Mutations in an antibody Fv against a PilZ domain-containing protein

The target was a PilZ domain-containing protein from Methylobacterium.

Target sequence: MPQDRRESLRAATNFPAHILTDGGRRTPCTLAERSASGALLKVVSAASLPDAFTLIVGHSGEIRDVRVDWRQSDRLGVTFA

Starting Fv, numbered sequentially along each chain: VH: QVQLVQSGAEVKKPGSSVKVSCKASGGTFSGYIVSWVRQAPGQGLEWMGWILADSGITNYAQKFQGRVIITADESSNTAYMELNSLKSEDTAVYYCAKAGELYSSDSDDTTYVDMAIWGQGTMVTVSS VL: DIVLTQTPLSLPVSLGDQASISCRSSQSLTPFQPNTYLHWYLQKPGQSPKLLIYKVSNRVSGVPDRFSGSGSGTDFTLKISRVEAEDLGVYFCSQRGLSFITTFGAGTKLELK

Structure prediction before any mutation:
Amino acid sequence: MPQDRRESLRAATNFPAHILTDGGRRTPCTLAERSASGALLKVVSAASLPDAFTLIVGHSGEIRDVRVDWRQSDRLGVTFA
Amino acid sequence: QVQLVQSGAEVKKPGSSVKVSCKASGGTFSGYIVSWVRQAPGQGLEWMGWILADSGITNYAQKFQGRVIITADESSNTAYMELNSLKSEDTAVYYCAKAGELYSSDSDDTTYVDMAIWGQGTMVTVSS
Amino acid sequence: DIVLTQTPLSLPVSLGDQASISCRSSQSLTPFQPNTYLHWYLQKPGQSPKLLIYKVSNRVSGVPDRFSGSGSGTDFTLKISRVEAEDLGVYFCSQRGLSFITTFGAGTKLELK
Repeated sequence: MPQDRRESLRAATNFPAHILTDGGRRTPCTLAERSASGALLKVVSAASLPDAFTLIVGHSGEIRDVRVDWRQSDRLGVTFA
Repeated sequence: QVQLVQSGAEVKKPGSSVKVSCKASGGTFSGYIVSWVRQAPGQGLEWMGWILADSGITNYAQKFQGRVIITADESSNTAYMELNSLKSEDTAVYYCAKAGELYSSDSDDTTYVDMAIWGQGTMVTVSS
Repeated sequence: DIVLTQTPLSLPVSLGDQASISCRSSQSLTPFQPNTYLHWYLQKPGQSPKLLIYKVSNRVSGVPDRFSGSGSGTDFTLKISRVEAEDLGVYFCSQRGLSFITTFGAGTKLELK
């Protein structure tokens, strides 16, 4: 299993971000780390969020759709669509 | 109960701009997207874009990119849609819409659904 | 872009008839998102669209049970078991896609024969 292979730079960002869920309702989060393929999000409760949603990066206004790969308490690992 | 009240009808000349307002009462735009949809006479519905009112982040339909500007004033609970370089084919009723909280006995569940609440529409006529 | 194709564009009926309206999407609506955001609206003359059914099959509170929605993937249907005069108007399907990009079908006019 190629667990050391990386295709993209991972950067610590800690930018404010927004999660849009059903109905376009906003939930705040922090974009803690980012790569070309995915991100680590800090949230109040990972369990309360759906398996897919729209992410808006507050700094740039960038809009990305994501799927949740894993959840751990106040963190989400997500893959960009 | 949230209601969306839009500004009155407009008559415009080709090449000019129009700015339509949409005010929420009995609720707020804060924390929700506000969407704009138009309907030419006798035609279907055409999505123009949305704004996340408390951030100012927008997403525009490609057809309108460069001509539409959607804004919001959180303090007045009002969203705006401005369409520039008007042409006769821009003659339409323009609607704002937002999420509503809905219950369905089919799922025995309550959820937010986008574009559940619509303004009354604003007729914009573009003629020389 | 996702295209929604409604058939028929015009559906003449007699009161009491069963009516069936099709909405077909150019792509599957389920591969990335856990929910299928396919909705149905009714627009009566001179009025704003009114949401009837959301997420394929969920009737909005107050919508009569003679309305039903079904489908998956690319094929979706709205059925009215017994058409009443208040049901006449134009029906639109819509889909809310990635990044809340929304498209609408062209509409189906339900009208008396």

However credible they seem, the structures and binding effects described here were computed and never measured.

Round 1. Light F100E replaced a ring that lay against target L20, G24 and T54. The mutation was predicted to be strongly deleterious, and the starting Fv remained the working design. The variant could not be placed reliably on the target. A likely reason was the cost of burying a carboxylate beside leucine while giving up an aromatic surface.

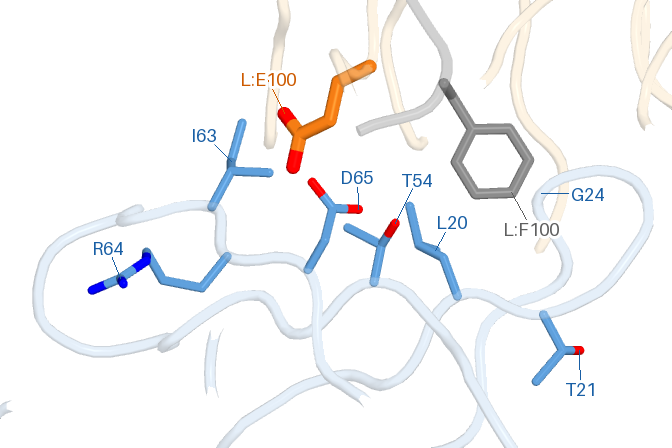
Light F100E overlaid on the earlier pose near target L20, G24 and T54, with the old side chain gray, the new one orange and target residues blue. Only one of the repeated predictions is pictured each time, with dashes for its possible hydrogen bonds; some don't hold up in repeat predictions, and the text doesn't count them.

Round 2. Heavy L52F enlarged a leucine that touched target H18, L20 and R26. It was predicted to be deleterious and was dropped. The phenylalanine exchanged target H18 for I56, and the backbone hydrogen bonds from heavy G31 and I33 to target R26 and G24 disappeared. The ring probably pushed the paired backbones apart.

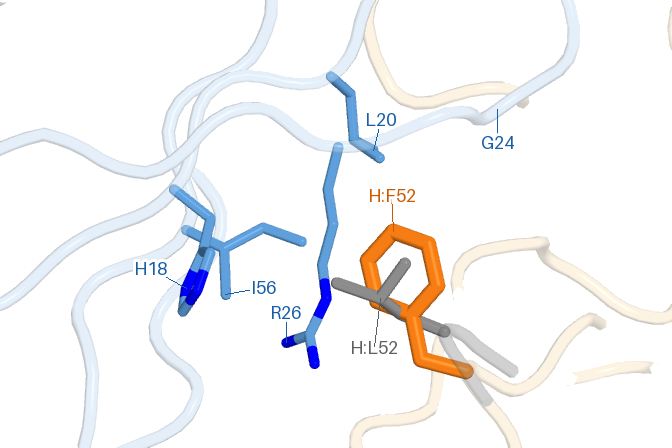
Heavy L52F among target H18, L20, R26 and I56.

Round 3. Heavy S55D altered a serine that grazed target H18, and heavy Y112D a tyrosine resting on target R25. Predicted to be beneficial, the pair entered the working design. Heavy D55 formed a hydrogen bond with target H18 and a salt bridge with R26, while heavy D112 made little contact and light S99 lost its hydrogen bonds to target D65. The new polar pairings may have driven the gain, but neither mutation was tested alone.

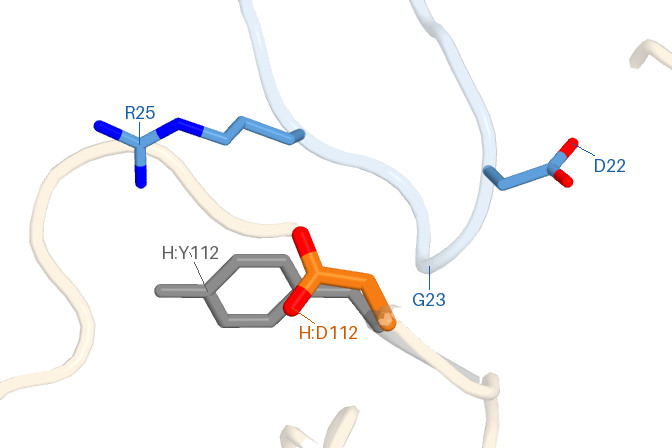
Heavy Y112D beside target D22, G23 and R25.

Round 4. Heavy N59T and A99V changed residues that touched target I63 and G23, respectively. The predicted effect was strongly deleterious, and neither was kept. The threonine scarcely reached I63, the valine stayed against G23, and light R96 lost a salt bridge to target D22. A branched side chain may have crowded the target loop, although the weakened I63 contact could also have mattered.

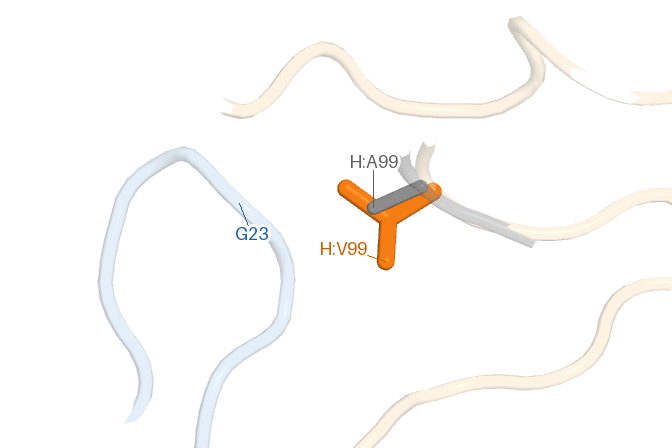
Heavy A99V next to target G23.

Round 5. Heavy W50R replaced an indole that covered target L20 and I63. This was predicted to be highly deleterious, so the tryptophan stayed. No dependable model of the complex emerged. A flexible, charged arginine was presumably a poor substitute for a broad ring over aliphatic side chains.

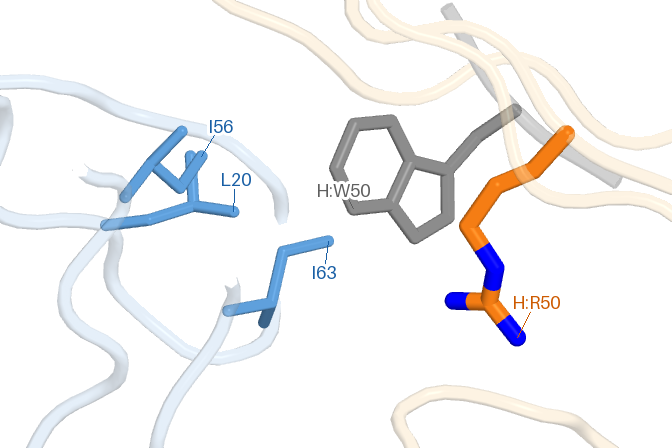
Heavy W50R with target L20, I56 and I63.

Round 6. Heavy D55N was combined with light Y37N, L98M and F100Q. On the target, the aspartate had engaged H18 and R26, the tyrosine D22, the leucine A52 to T54 and D65, and the phenylalanine L20 and D22 to G24. The set was predicted to be deleterious and was discarded. The asparagines preserved the hydrogen bonds to H18 and D22, but the heavy D55 salt bridge to R26 was gone. The methionine touched only D65, and the glutamine left the loop to hydrogen-bond with T54. Lost charge pairing and reduced packing were both plausible causes.

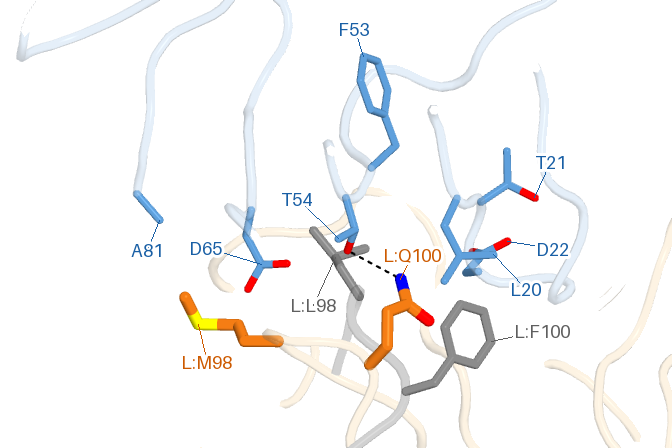
Light F100Q and L98M near target L20, T54 and D65.

Round 7. Heavy Y32H and light Y37F replaced tyrosines hydrogen-bonded to target R25 and D22, respectively. Together they were predicted to be neutral, and the working design stood. Both bonds vanished, though the histidine still lay against R25. Either the hydroxyls contributed little, or new packing by heavy D112 and light F32 compensated.

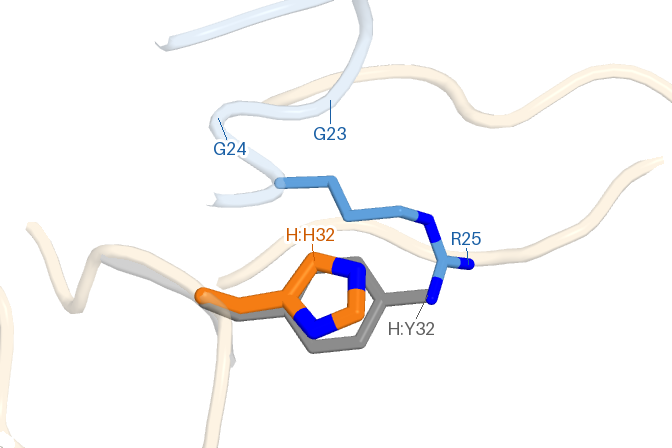
Heavy Y32H beside target G23, G24 and R25.

Round 8. Heavy T28S, I33F and A99G were made with light I101Q. Heavy I33 had touched target L20 and bonded to the G24 backbone, heavy A99 had touched target G23, and the others had no lasting contact. The combination was predicted to be strongly deleterious and was set aside. Without a reliable pose, crowding by the new phenylalanine could only be suspected.

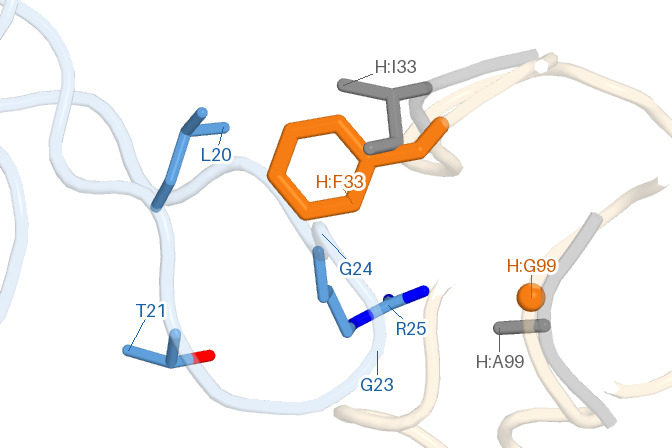
Heavy I33F and A99G overlaid on the earlier pose near target L20, G23 and G24.

Round 9. Heavy A99G, now alone, removed the methyl group that met target G23. It was predicted to be beneficial and was carried forward. The glycine hardly contacted G23, but heavy Y32, L52 and D112 gained packing on target G23, H18 and D22, respectively, even as heavy D55 lost its salt bridge. Extra room probably let the target loop settle, consistent with the valine result in round 4. The loss in round 8 therefore seemed to depend on the accompanying mutations.

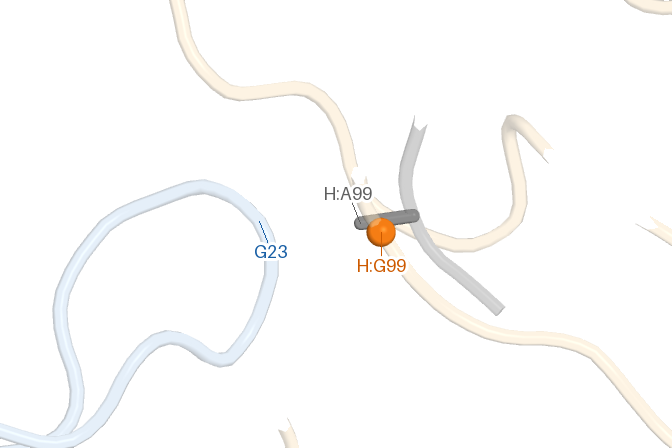
Heavy A99G next to target G23.

Round 10. Heavy Y32W enlarged a ring that lay on target G23 and R25 and hydrogen-bonded to the latter. The prediction was neutral, and the tyrosine was retained. Tryptophan kept the packing without the bond. As in round 7, a ring against the arginine appeared to be enough.

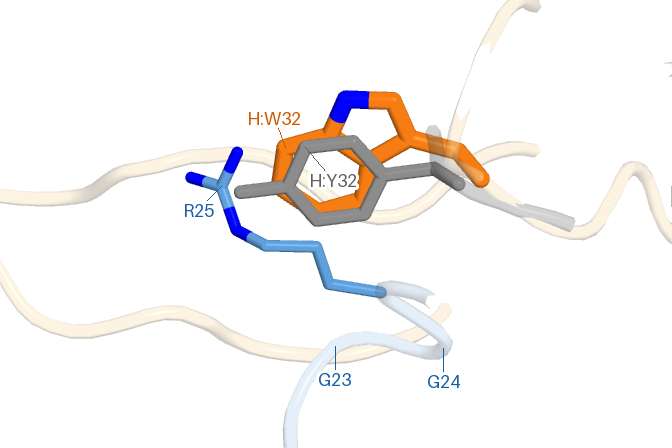
Heavy Y32W beside target G23, G24 and R25.

Round 11. Heavy E101L replaced a salt-bridge partner of target R25, and light F100Y added a hydroxyl to the ring on target L20, G23 and G24. The pair was predicted to be neutral and was not adopted. The leucine only brushed R25, while the tyrosine left L20 and hydrogen-bonded to the target backbone at T21, G23 and G24. Gains and losses may have cancelled.

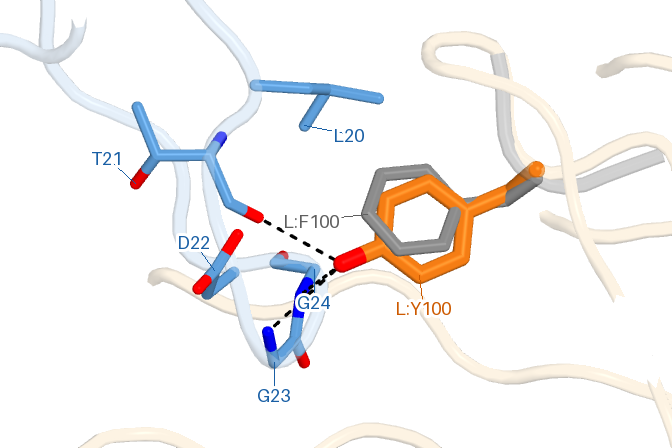
Light F100Y along target L20 to G24.

Round 12. Heavy D54T and Y103E were combined with light T30N and S99M. Heavy D54 had formed a salt bridge with target R26, light S99 had a backbone hydrogen bond to target T54, and the others had no persistent contact. The set was predicted to be beneficial and joined the working design. Heavy T54 still lay against R26, and light M99 reached target I63 and made a backbone hydrogen bond to D65. Heavy E103 and light N30 found no steady partner. Elsewhere, heavy S30 bonded to target R25, and heavy W50 and light F32 reached target I56 and F80. Broader nonpolar contact may have outweighed the lost charge pairing, but no single mutation could be credited.

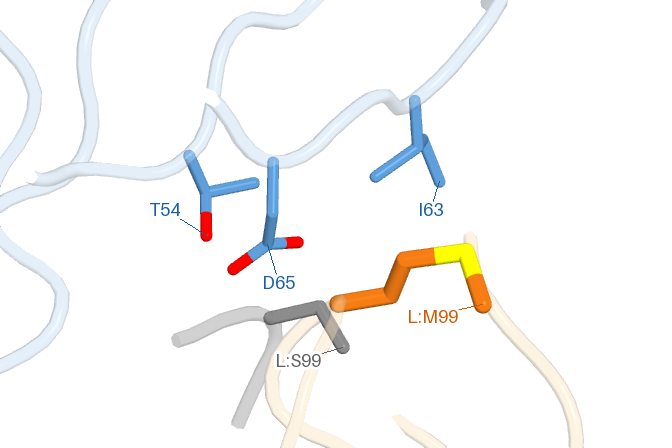
Light S99M near target T54, I63 and D65.

Round 13. Heavy I33Y changed the residue that packed against target L20 and G24 and paired with the G24 backbone. Predicted to be strongly deleterious, it was rejected. The tyrosine still touched G24 but lost both the backbone bond and L20, and heavy W50 also lost L20. The site seemed too tight for an aromatic ring, which would fit round 8 as well.

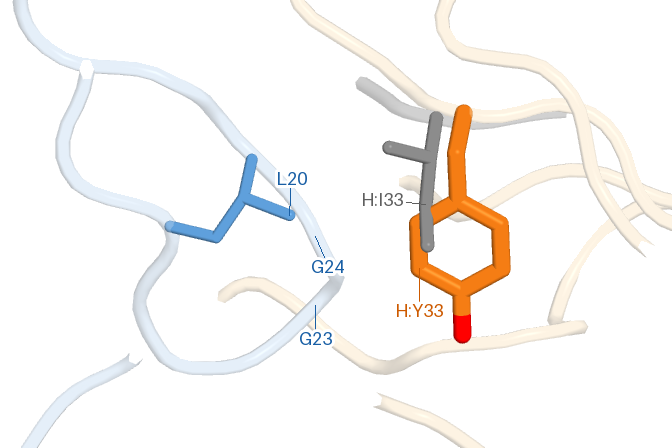
Heavy I33Y with target L20, G23 and G24.

Round 14. Light F100R replaced the ring then contacting target L20, D22, G24 and T54. Its predicted effect was deleterious, and the phenylalanine stayed. The arginine hydrogen-bonded to target T54 and the T21 and D22 backbone, but no longer covered G24, and heavy W50 came away from target L20. Taken with the glutamate, glutamine and tyrosine variants, this suggested that added polar bonds could not replace a flat ring here.

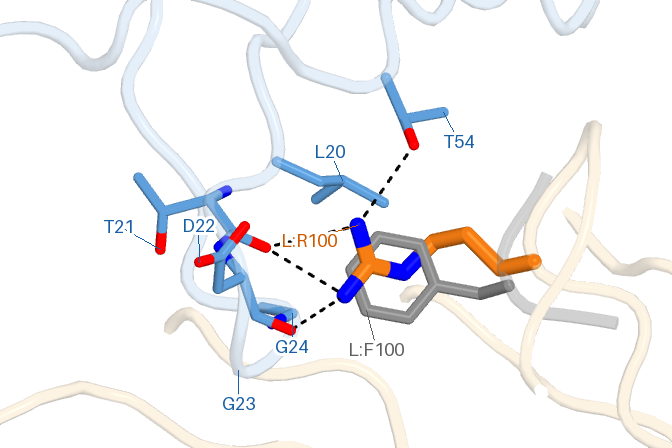
Light F100R near target L20, T21, D22 and T54.

Round 15. Heavy T54V exchanged a hydroxyl for a methyl on a side chain touching target R26. The mutation was predicted to be neutral and was not kept. Valine made the same contact, so the hydroxyl was probably dispensable.

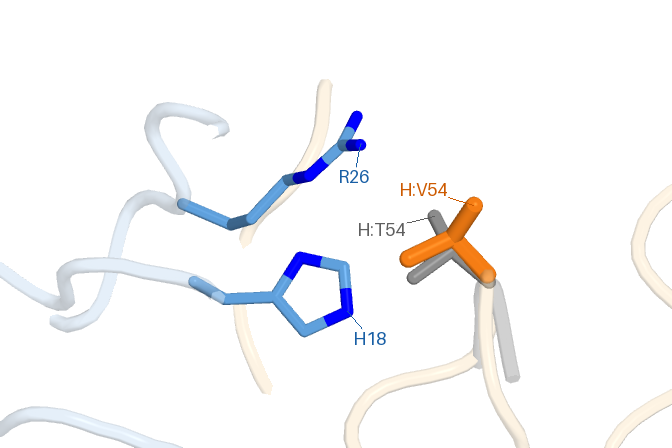
Heavy T54V beside target H18 and R26.

Round 16. Heavy G31W altered a glycine paired with the backbone of target R26, and heavy D114L an aspartate lying against target G23. The pair was predicted to be highly deleterious and was discarded. The tryptophan kept the backbone bond and added packing on R26, whereas the leucine only skimmed the target loop. Heavy D112 approached the like-charged target D22, and heavy S30, Y32 and W50 lost contacts. Either mutation might have shifted the fit around the loop.

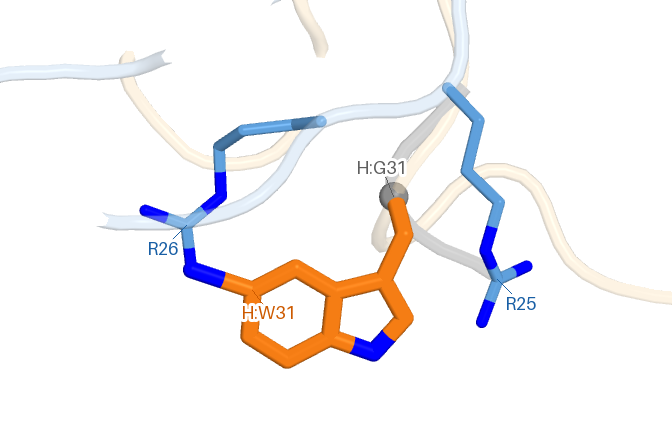
Heavy G31W beside target R25 and R26.

The best design was the one reached in round 12, carrying heavy D54T, S55D, A99G, Y103E and Y112D with light T30N and S99M. Together these were predicted to be strongly beneficial relative to the start, and the interface was modelled with confidence.

Final sequence: VH: QVQLVQSGAEVKKPGSSVKVSCKASGGTFSGYIVSWVRQAPGQGLEWMGWILATDGITNYAQKFQGRVIITADESSNTAYMELNSLKSEDTAVYYCAKGGELESSDSDDTTDVDMAIWGQGTMVTVSS VL: DIVLTQTPLSLPVSLGDQASISCRSSQSLNPFQPNTYLHWYLQKPGQSPKLLIYKVSNRVSGVPDRFSGSGSGTDFTLKISRVEAEDLGVYFCSQRGLMFITTFGAGTKLELK

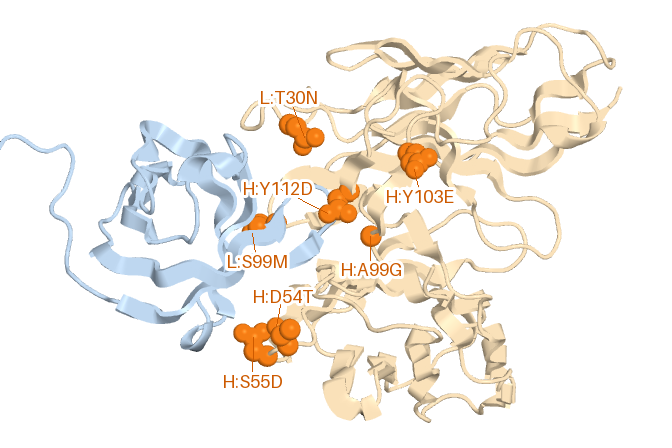
The final complex, with the target pale blue, the binder pale orange and side chains that differ from the start as orange spheres.

The predictions favored a binder that covered the nonpolar patch of target L20, I56 and I63 while leaving room for the D22 to G24 turn. That meant tryptophan at heavy 50, an aromatic ring at light 100, aliphatic side chains at heavy 33 and 52, and glycine at heavy 99, with the backbones of heavy 31 and 33 bonded to target R26 and G24.

Around this core, the favored design set heavy D55 against target H18 and light M99 against target I63, although each arrived with other mutations. Light F32 covered target D65 to R67, and light Y37, K55 and R96 surrounded target D22. Heavy 32 tolerated other rings, and heavy 54 accepted threonine or valine.

The predictions disfavored charge at heavy 50 or light 100, aromatic bulk at heavy 33 or 52 and, less certainly, branching at heavy 99. New contacts appeared to be worth little when they came at the expense of the backbone pairing or the cover over target L20.